Side-chain changes in a minibinder against an ABM domain-containing protein

The starting design is a 75-residue minibinder that lays its second helix across an ABM domain-containing protein from unclassified Chloroflexota. All structures and binding effects here are computed, not measured, and may be mistaken.

Target sequence: MGENNMVVVQNRITAPASMAERIEHGFGQHSNLNEQPGFVSFKLLKATQAPGVAEDEVLYIASTEWESMEAYEAWRSGDAFARAHSGGQGPMRATLEIFEVKVTR

Starting design: SSMSERERRILEMFEEIGEELEELLRNPPNLSPERREEYRDAYEEVQVRKEEFLHFGSPKAGEFLERMLEFLASQ

Predicted starting complex, target first:
Amino acid sequence: MGENNMVVVQNRITAPASMAERIEHGFGQHSNLNEQPGFVSFKLLKATQAPGVAEDEVLYIASTEWESMEAYEAWRSGDAFARAHSGGQGPMRATLEIFEVKVTR
Amino acid sequence: SSMSERERRILEMFEEIGEELEELLRNPPNLSPERREEYRDAYEEVQVRKEEFLHFGSPKAGEFLERMLEFLASQ
Repeated sequence: MGENNMVVVQNRITAPASMAERIEHGFGQHSNLNEQPGFVSFKLLKATQAPGVAEDEVLYIASTEWESMEAYEAWRSGDAFARAHSGGQGPMRATLEIFEVKVTR
Repeated sequence: SSMSERERRILEMFEEIGEELEELLRNPPNLSPERREEYRDAYEEVQVRKEEFLHFGSPKAGEFLERMLEFLASQ
């Protein structure tokens, strides 16, 4: 079937601008994610144009790509992410979004 | 679609340590500027490492958390 089953999982992070270096350093450290079945890639993206972001804030997207939803779910469930953000008022605000890849060129 | 028991315990440690650092920053009687900066640095590091863990399941999270517990115990 030539269907693309890939998914992209993005953690959208808004944080005080003072935390920018720490975020980039933290997400730049290696993990064993490259050894996970079905993991394809990781990118940390920093917004250079984000009209809804305050001047003293930065916006990052930590983006992973997976061969399938099943591969991602075997690695991580979204439930843990929701729990981590429901119990407190940290300086970083994060939203998890999951996308099916419909077209690749 | 389930977090392992180990991962659940690690997430709980991140949350507990983060709450303790937040409380220290909120109620800082007799803190020097240097001590306040140390607590703020630790707090921010915990928050970033927690987000990394949630996204990647970092294999070094346990070592980091042990270092944070030692830091807090020395205060």

On that helix, Asp41, Glu44 and Glu45 form salt bridges with target Arg22, while His55 and Phe56 reach the target's strands. The binder's first helix lies near target Arg76 and Ala80. This design is the initial running best, and each mutant is made from, and compared with, the running best.

The first mutant is Gln47Met/Val48Lys. On the second helix, Gln47 rests on target Pro91, and Val48 on target Arg22 and Ile23. Predicted binding drops sharply, and the mutant cannot be placed with confidence. Lysine may be to blame, since it brings positive charge against an arginine and a hydrophobic side chain, but neither change is tested alone.

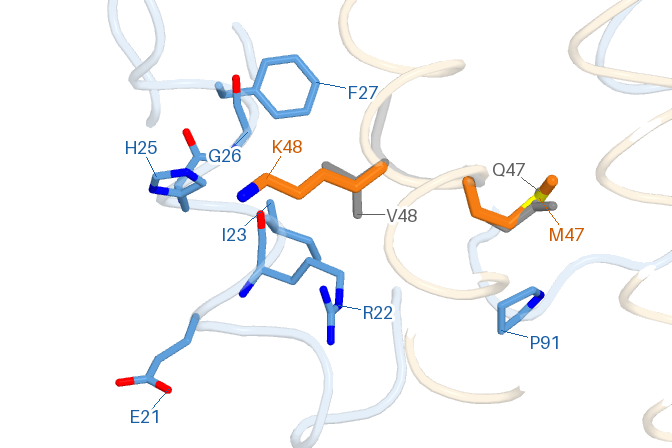
Gln47Met/Val48Lys laid onto the earlier pose near target Arg22, Ile23 and Pro91, with old side chains gray, new ones orange and target residues blue. In every panel, a dashed line is a polar contact in that particular model; the discussion ignores those that don't recur across predictions.

In Glu44Lys/Arg49Lys, the original Glu44 lies against target Met19 and pairs with target Arg22, whereas Arg49 has no lasting contact. The model expects greatly diminished binding. No reliable pose emerges. Because Arg49Lys is conservative, the likelier cause is the charge reversal facing Arg22.

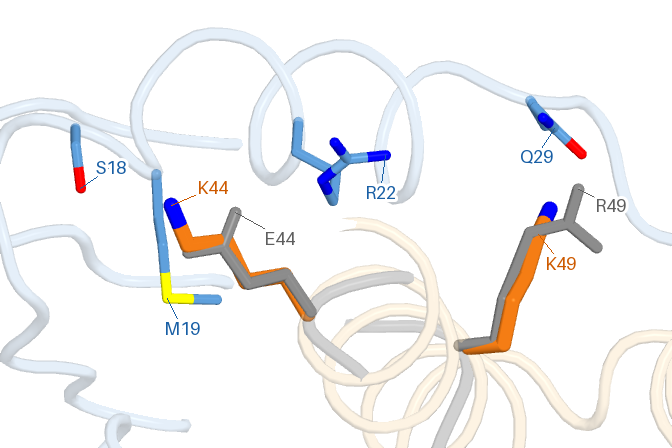
Glu44Lys/Arg49Lys laid onto the earlier pose near target Met19 and Arg22.

Ser1His changes the binder's first residue, which only grazes target Ser77. The predicted outcome is essentially no change. His1 gains a backbone hydrogen bond with Ser77, perhaps worth little at an exposed chain end.

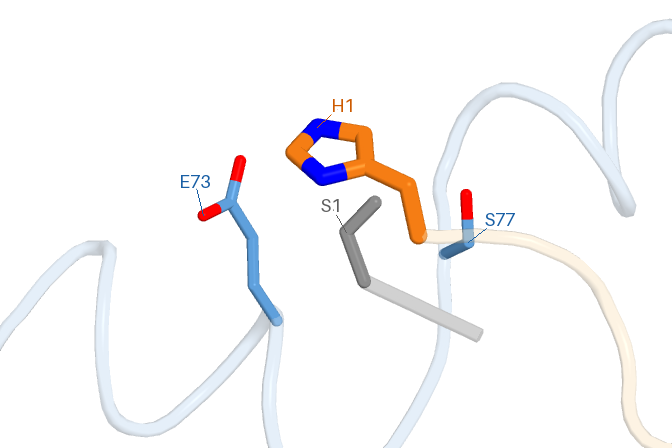
Ser1His beside target Glu73 and Ser77.

Leu11Ile/Leu54Gln alters a leucine on each of the first two helices. Both touch target Ala84, and Leu54 also meets target Phe81 and makes a backbone hydrogen bond with target Arg76. Modelled engagement wanes, and the pose becomes uncertain. Polar glutamine may suit this nonpolar patch poorly, though isoleucine could contribute.

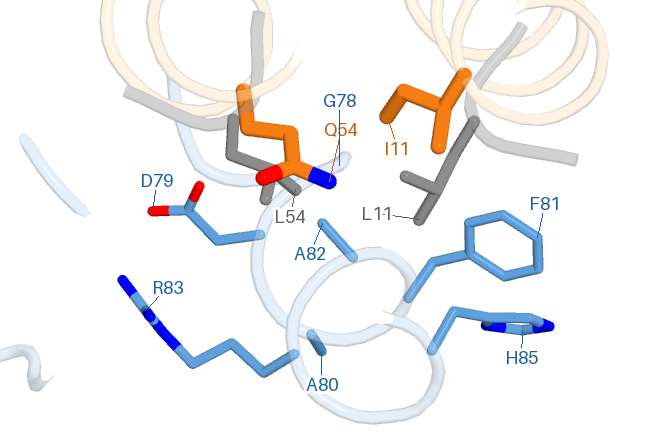
Leu11Ile/Leu54Gln near target Ala80, Phe81 and His85.

Glu52Val replaces a second-helix glutamate that brushes target Gly26, Phe27 and Gln29. Predicted binding rises substantially, and this mutant becomes the running best. Val52 sits against Gly26 and Phe27. Glycine leaves a shallow hollow on the target helix, and valine probably covers it and the adjacent ring without the cost of burying a charge.

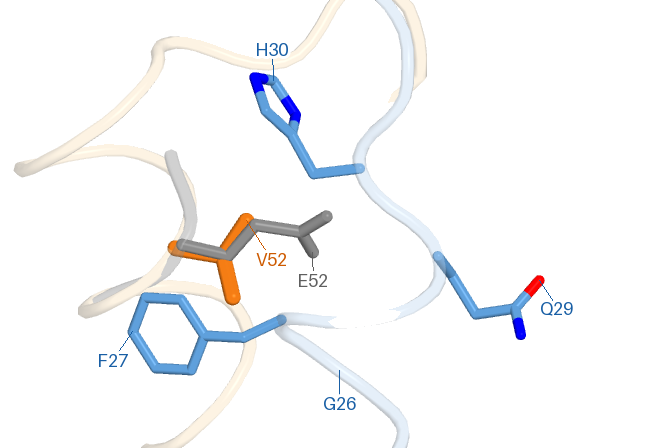
Glu52Val facing target Gly26, Phe27, Gln29 and His30.

In Glu45Asn/Ser58Ala, Glu45 starts out paired with target Arg22, and Ser58 is marginally in contact with target His30. The model expects binding to be about the same. Asn45 still lies against Arg22 without the salt bridge, and Ala58 makes no lasting contact. Binder Asp41 and Glu44 may supply enough negative charge, although new hydrogen bonds from binder Lys50 and Phe56 could also compensate.

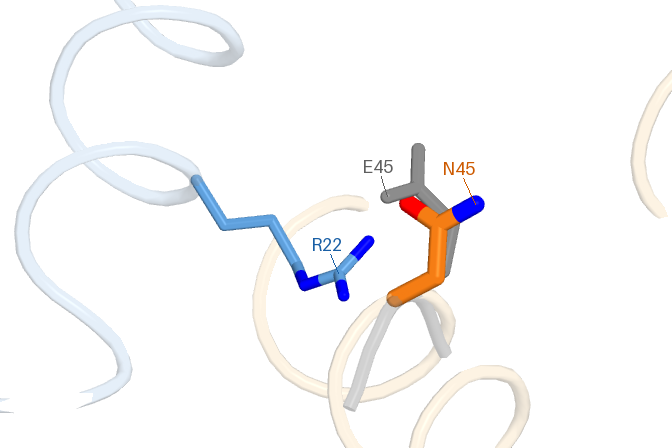
Glu45Asn beside target Arg22.

Glu7Phe/Glu45Val replaces first-helix Glu7, which pairs with target Arg76, along with Glu45, a partner of target Arg22. The computed outcome is a decline. Phe7 meets target Phe81 and Val45 stays against Arg22, but both salt bridges disappear. Nonpolar side chains may be poor substitutes beside these arginines, although the loss cannot be assigned to either position.

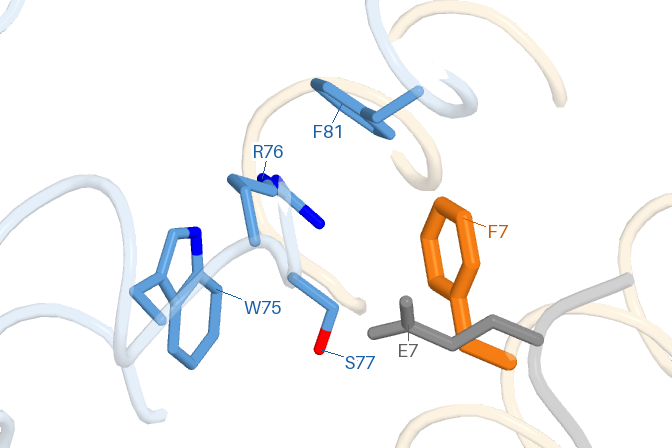
Glu7Phe near target Trp75, Arg76 and Phe81.

Glu7Asp/Asp41Asn also alters salt-bridging residues, Glu7 at target Arg76 and Asp41 at target Arg22. Predicted engagement persists largely unchanged. The shorter Asp7 loses steady contact, while Asn41 hydrogen-bonds to Arg22. The Arg76 bridge thus appears dispensable, and a neutral polar group seems adequate at position 41.

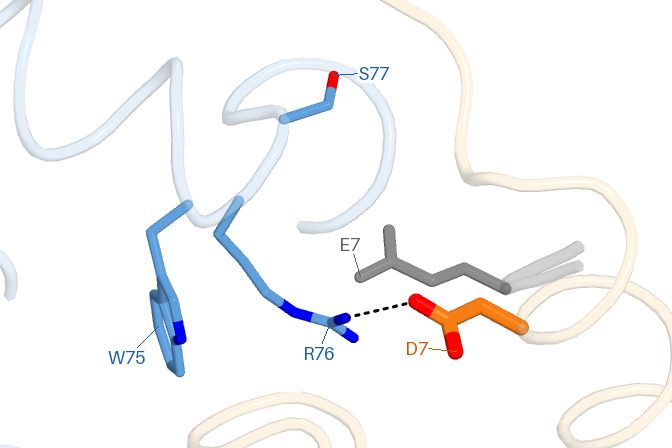
Glu7Asp near target Trp75, Arg76 and Ser77.

The next mutant is Glu7Gln/His55Val. Glu7 pairs with target Arg76, while His55 contacts target Asn11, Phe27 and Ala62 and hydrogen-bonds to the Ala62 backbone. Predicted binding rises, and both changes enter the running best. Gln7 only skims the target, Val55 lies against Asn11 and Phe27, and binder Glu51 and Phe53 lose hydrogen bonds. The contacts do not explain the gain, though valine may be easier than histidine to bury beside Phe27.

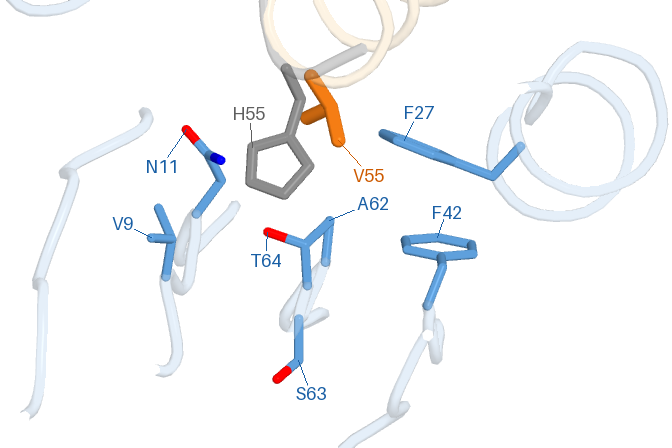
His55Val among target Asn11, Phe27, Phe42 and Ala62.

In Glu51Lys/Leu54Arg, Glu51 originally rests on target Met92, while Leu54 touches target Ala84 and makes a backbone hydrogen bond with target Arg76. The model expects diminished binding. Lys51 keeps the Met92 contact, but Arg54 loses both of leucine's and meets target Ala82 instead. Both polar replacements of Leu54 occur in poorer mutants, which suggests a nonpolar preference, although each comes with another change.

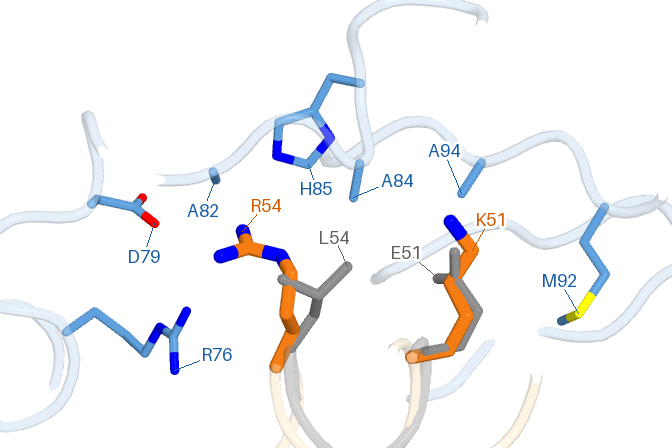
Glu51Lys/Leu54Arg near target Arg76, Ala82, Ala84 and Met92.

Glu12Tyr/Gln47Asn changes first-helix Glu12, which has no stable target contact, and Gln47, which rests on target Pro91. The predicted outcome is no appreciable change. Tyr12 also stays clear of the target and Asn47 still reaches Pro91, so the shorter amide appears sufficient.

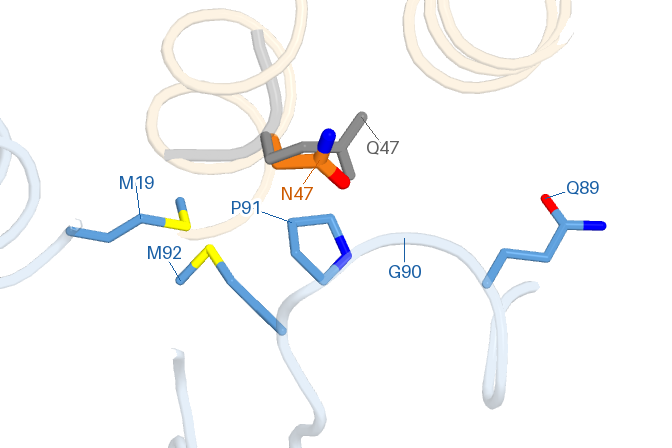
Gln47Asn beside target Gln89, Gly90 and Pro91.

Glu45Phe/Val52Leu enlarges second-helix residues: Glu45, paired with target Arg22, and Val52, seated on target Gly26, Phe27 and His30. Modelled engagement falls steeply. Phe45 loses the salt bridge and hardly reaches Arg22. Leu52 keeps Gly26 and Phe27 but not His30, and binder Gln47 leaves target Pro91. Leucine may be too large for the hollow and shift the helix, while a nonpolar residue at 45 again accompanies a loss.

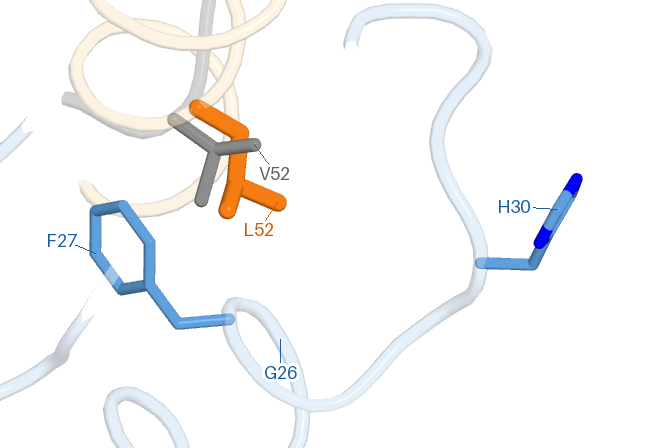
Val52Leu facing target Gly26, Phe27 and His30.

In Glu19Arg/Glu51Tyr, first-helix Glu19 begins at the fringe of target Gln89, and Glu51 lies on target Met92. Predicted binding stays roughly level. Arg19 remains peripheral, while Tyr51 contacts target Met92 and Ala94 and hydrogen-bonds to the Met92 backbone. There is apparently room for a ring, but the added contacts bring no evident net benefit.

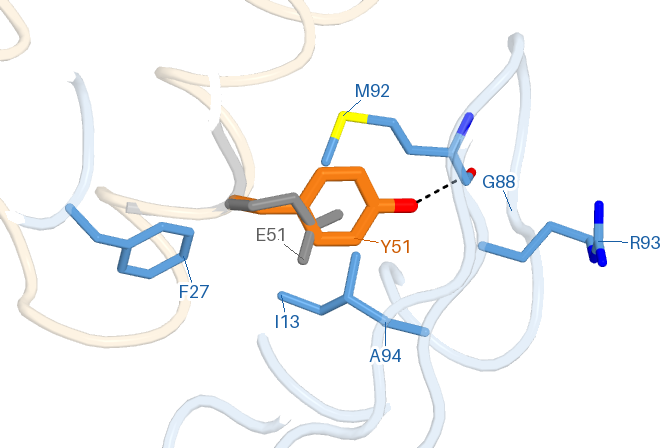
Glu51Tyr near target Ile13, Phe27, Met92 and Ala94.

Gln7Tyr/Gln47Trp replaces Gln7, which skims target Trp75, Ser77 and Ala80, and Gln47, which touches target Pro91. The model expects practically unaltered binding. Tyr7 hydrogen-bonds to target Arg76, and Trp47 spreads over target Gln89, Gly90 and Pro91. These sites probably lie at the rim, where bulk is accommodated but adds little.

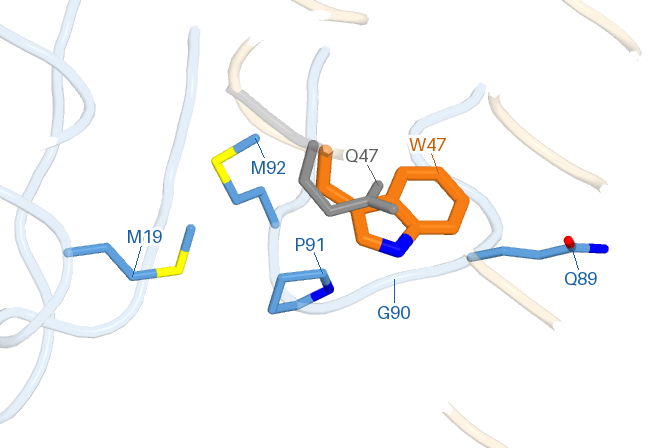
Gln47Trp beside target Gln89, Gly90 and Pro91.

The next changes are Met3Arg/Phe56Leu. In the running best, first-helix Met3 has no persistent contact, and Phe56 sits among target Phe27, Ser31, Leu33 and Phe42. The computed outcome is an improvement, and both are carried forward. Arg3 forms a salt bridge with target Asp79 and a hydrogen bond to the target Gly78 backbone. Leu56 gives up Phe27, keeps the other neighbours and gains a backbone hydrogen bond with Ser31. The new charge pair, an easier fit for leucine, or both could account for the gain.

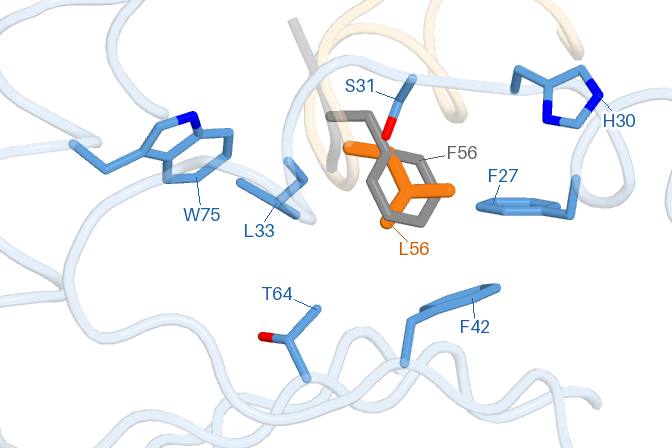
Phe56Leu among target Phe27, Ser31, Leu33 and Phe42.

Val52Met/Leu56Trp alters Val52, on target Gly26 and Phe27, and Leu56, which lies against target Ser31, Leu33 and Phe42. Predicted engagement weakens. Met52 keeps valine's partners, and Trp56 reaches Phe27 but loses the backbone hydrogen bond with Ser31. Crowding at either site is plausible, and would agree with the poorer mutant containing Leu52.

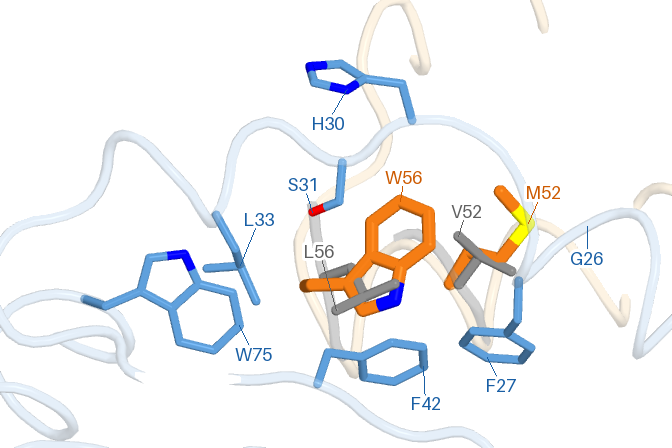
Val52Met/Leu56Trp near target Gly26, Phe27, Ser31, Leu33 and Phe42.

In Glu51Gln/Pro59Arg, Glu51 initially touches target Met92, and Pro59, in a binder loop, grazes target His30 and Asn32. Predicted binding holds about level. Gln51 keeps Met92 and adds target Phe27, while Arg59 stays at the edge near Asn32. As the tyrosine mutant also suggests, position 51 does not seem to need a negative charge.

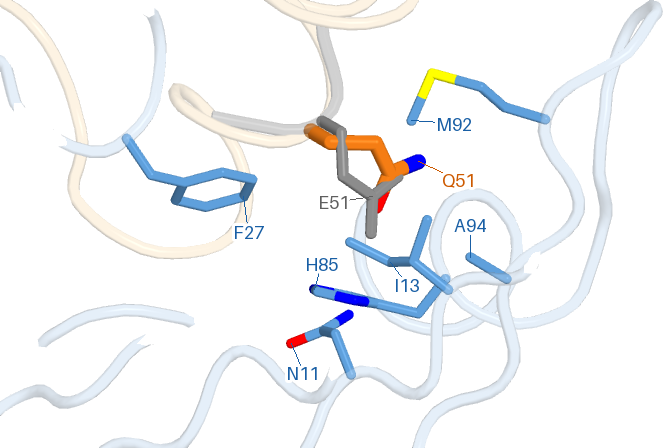
Glu51Gln near target Asn11, Phe27 and Met92.

Glu38Gln neutralizes a second-helix residue with no regular target contact. The model expects much the same binding. Gln38 likewise stays off the target, probably too distant for its charge to matter.

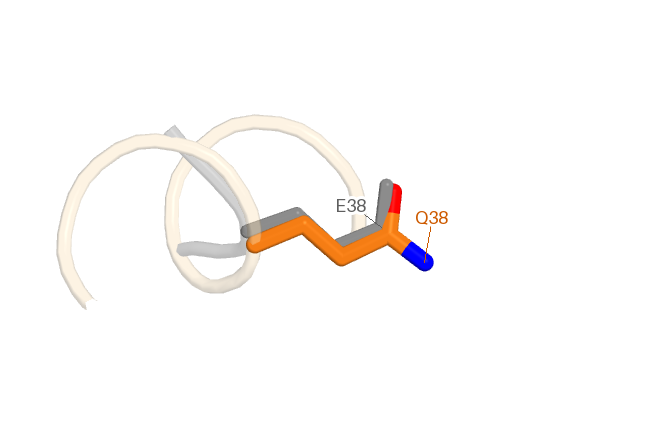
Glu38Gln, with no target residue close enough to be drawn.

The best design overall is Met3Arg/Glu7Gln/Glu52Val/His55Val/Phe56Leu. It is predicted to bind far better than the starting design, with a confidently modelled interface.

Final design: SSRSERQRRILEMFEEIGEELEELLRNPPNLSPERREEYRDAYEEVQVRKEVFLVLGSPKAGEFLERMLEFLASQ

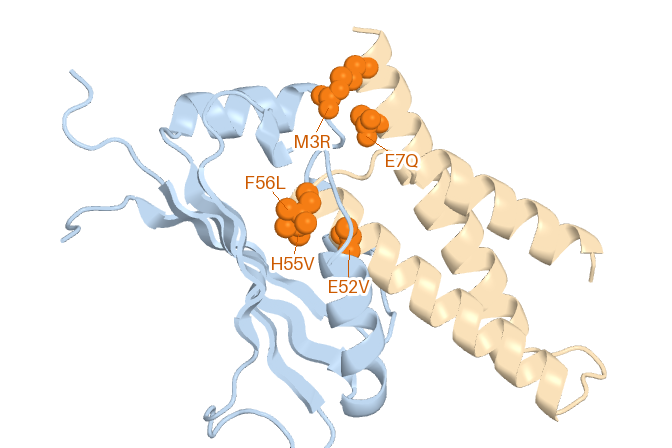
The whole final complex, with the target pale blue, the binder pale orange and the side chains that differ from the start as orange spheres.

The predictions favor a binder helix that presents compact hydrophobic side chains to the target's nonpolar surface. Valine at binder position 52, over target Gly26 and Phe27, has the clearest support, since it alone gives a large predicted gain. Val48 covers target Ile23 and Met92, Val55 meets target Asn11, Phe27 and Ala62, and Leu56 fits against target Leu33 and Phe42. Binder Leu54 also seems worth keeping, although it has no steady contact in the final model.

Around this core, the predictions favor complementary charge. Binder Asp41, Glu44 and Glu45 surround target Arg22, with asparagine tolerated at either 41 or 45, and binder Arg3 pairs with target Asp79. Binder positions 7, 47 and 51 accept both amides and aromatic rings. The changes to avoid, all inferred from paired mutants, are lysine at 44 or 48, nonpolar residues at 45, polar or charged residues at 54, anything larger than valine at 52, and tryptophan at 56.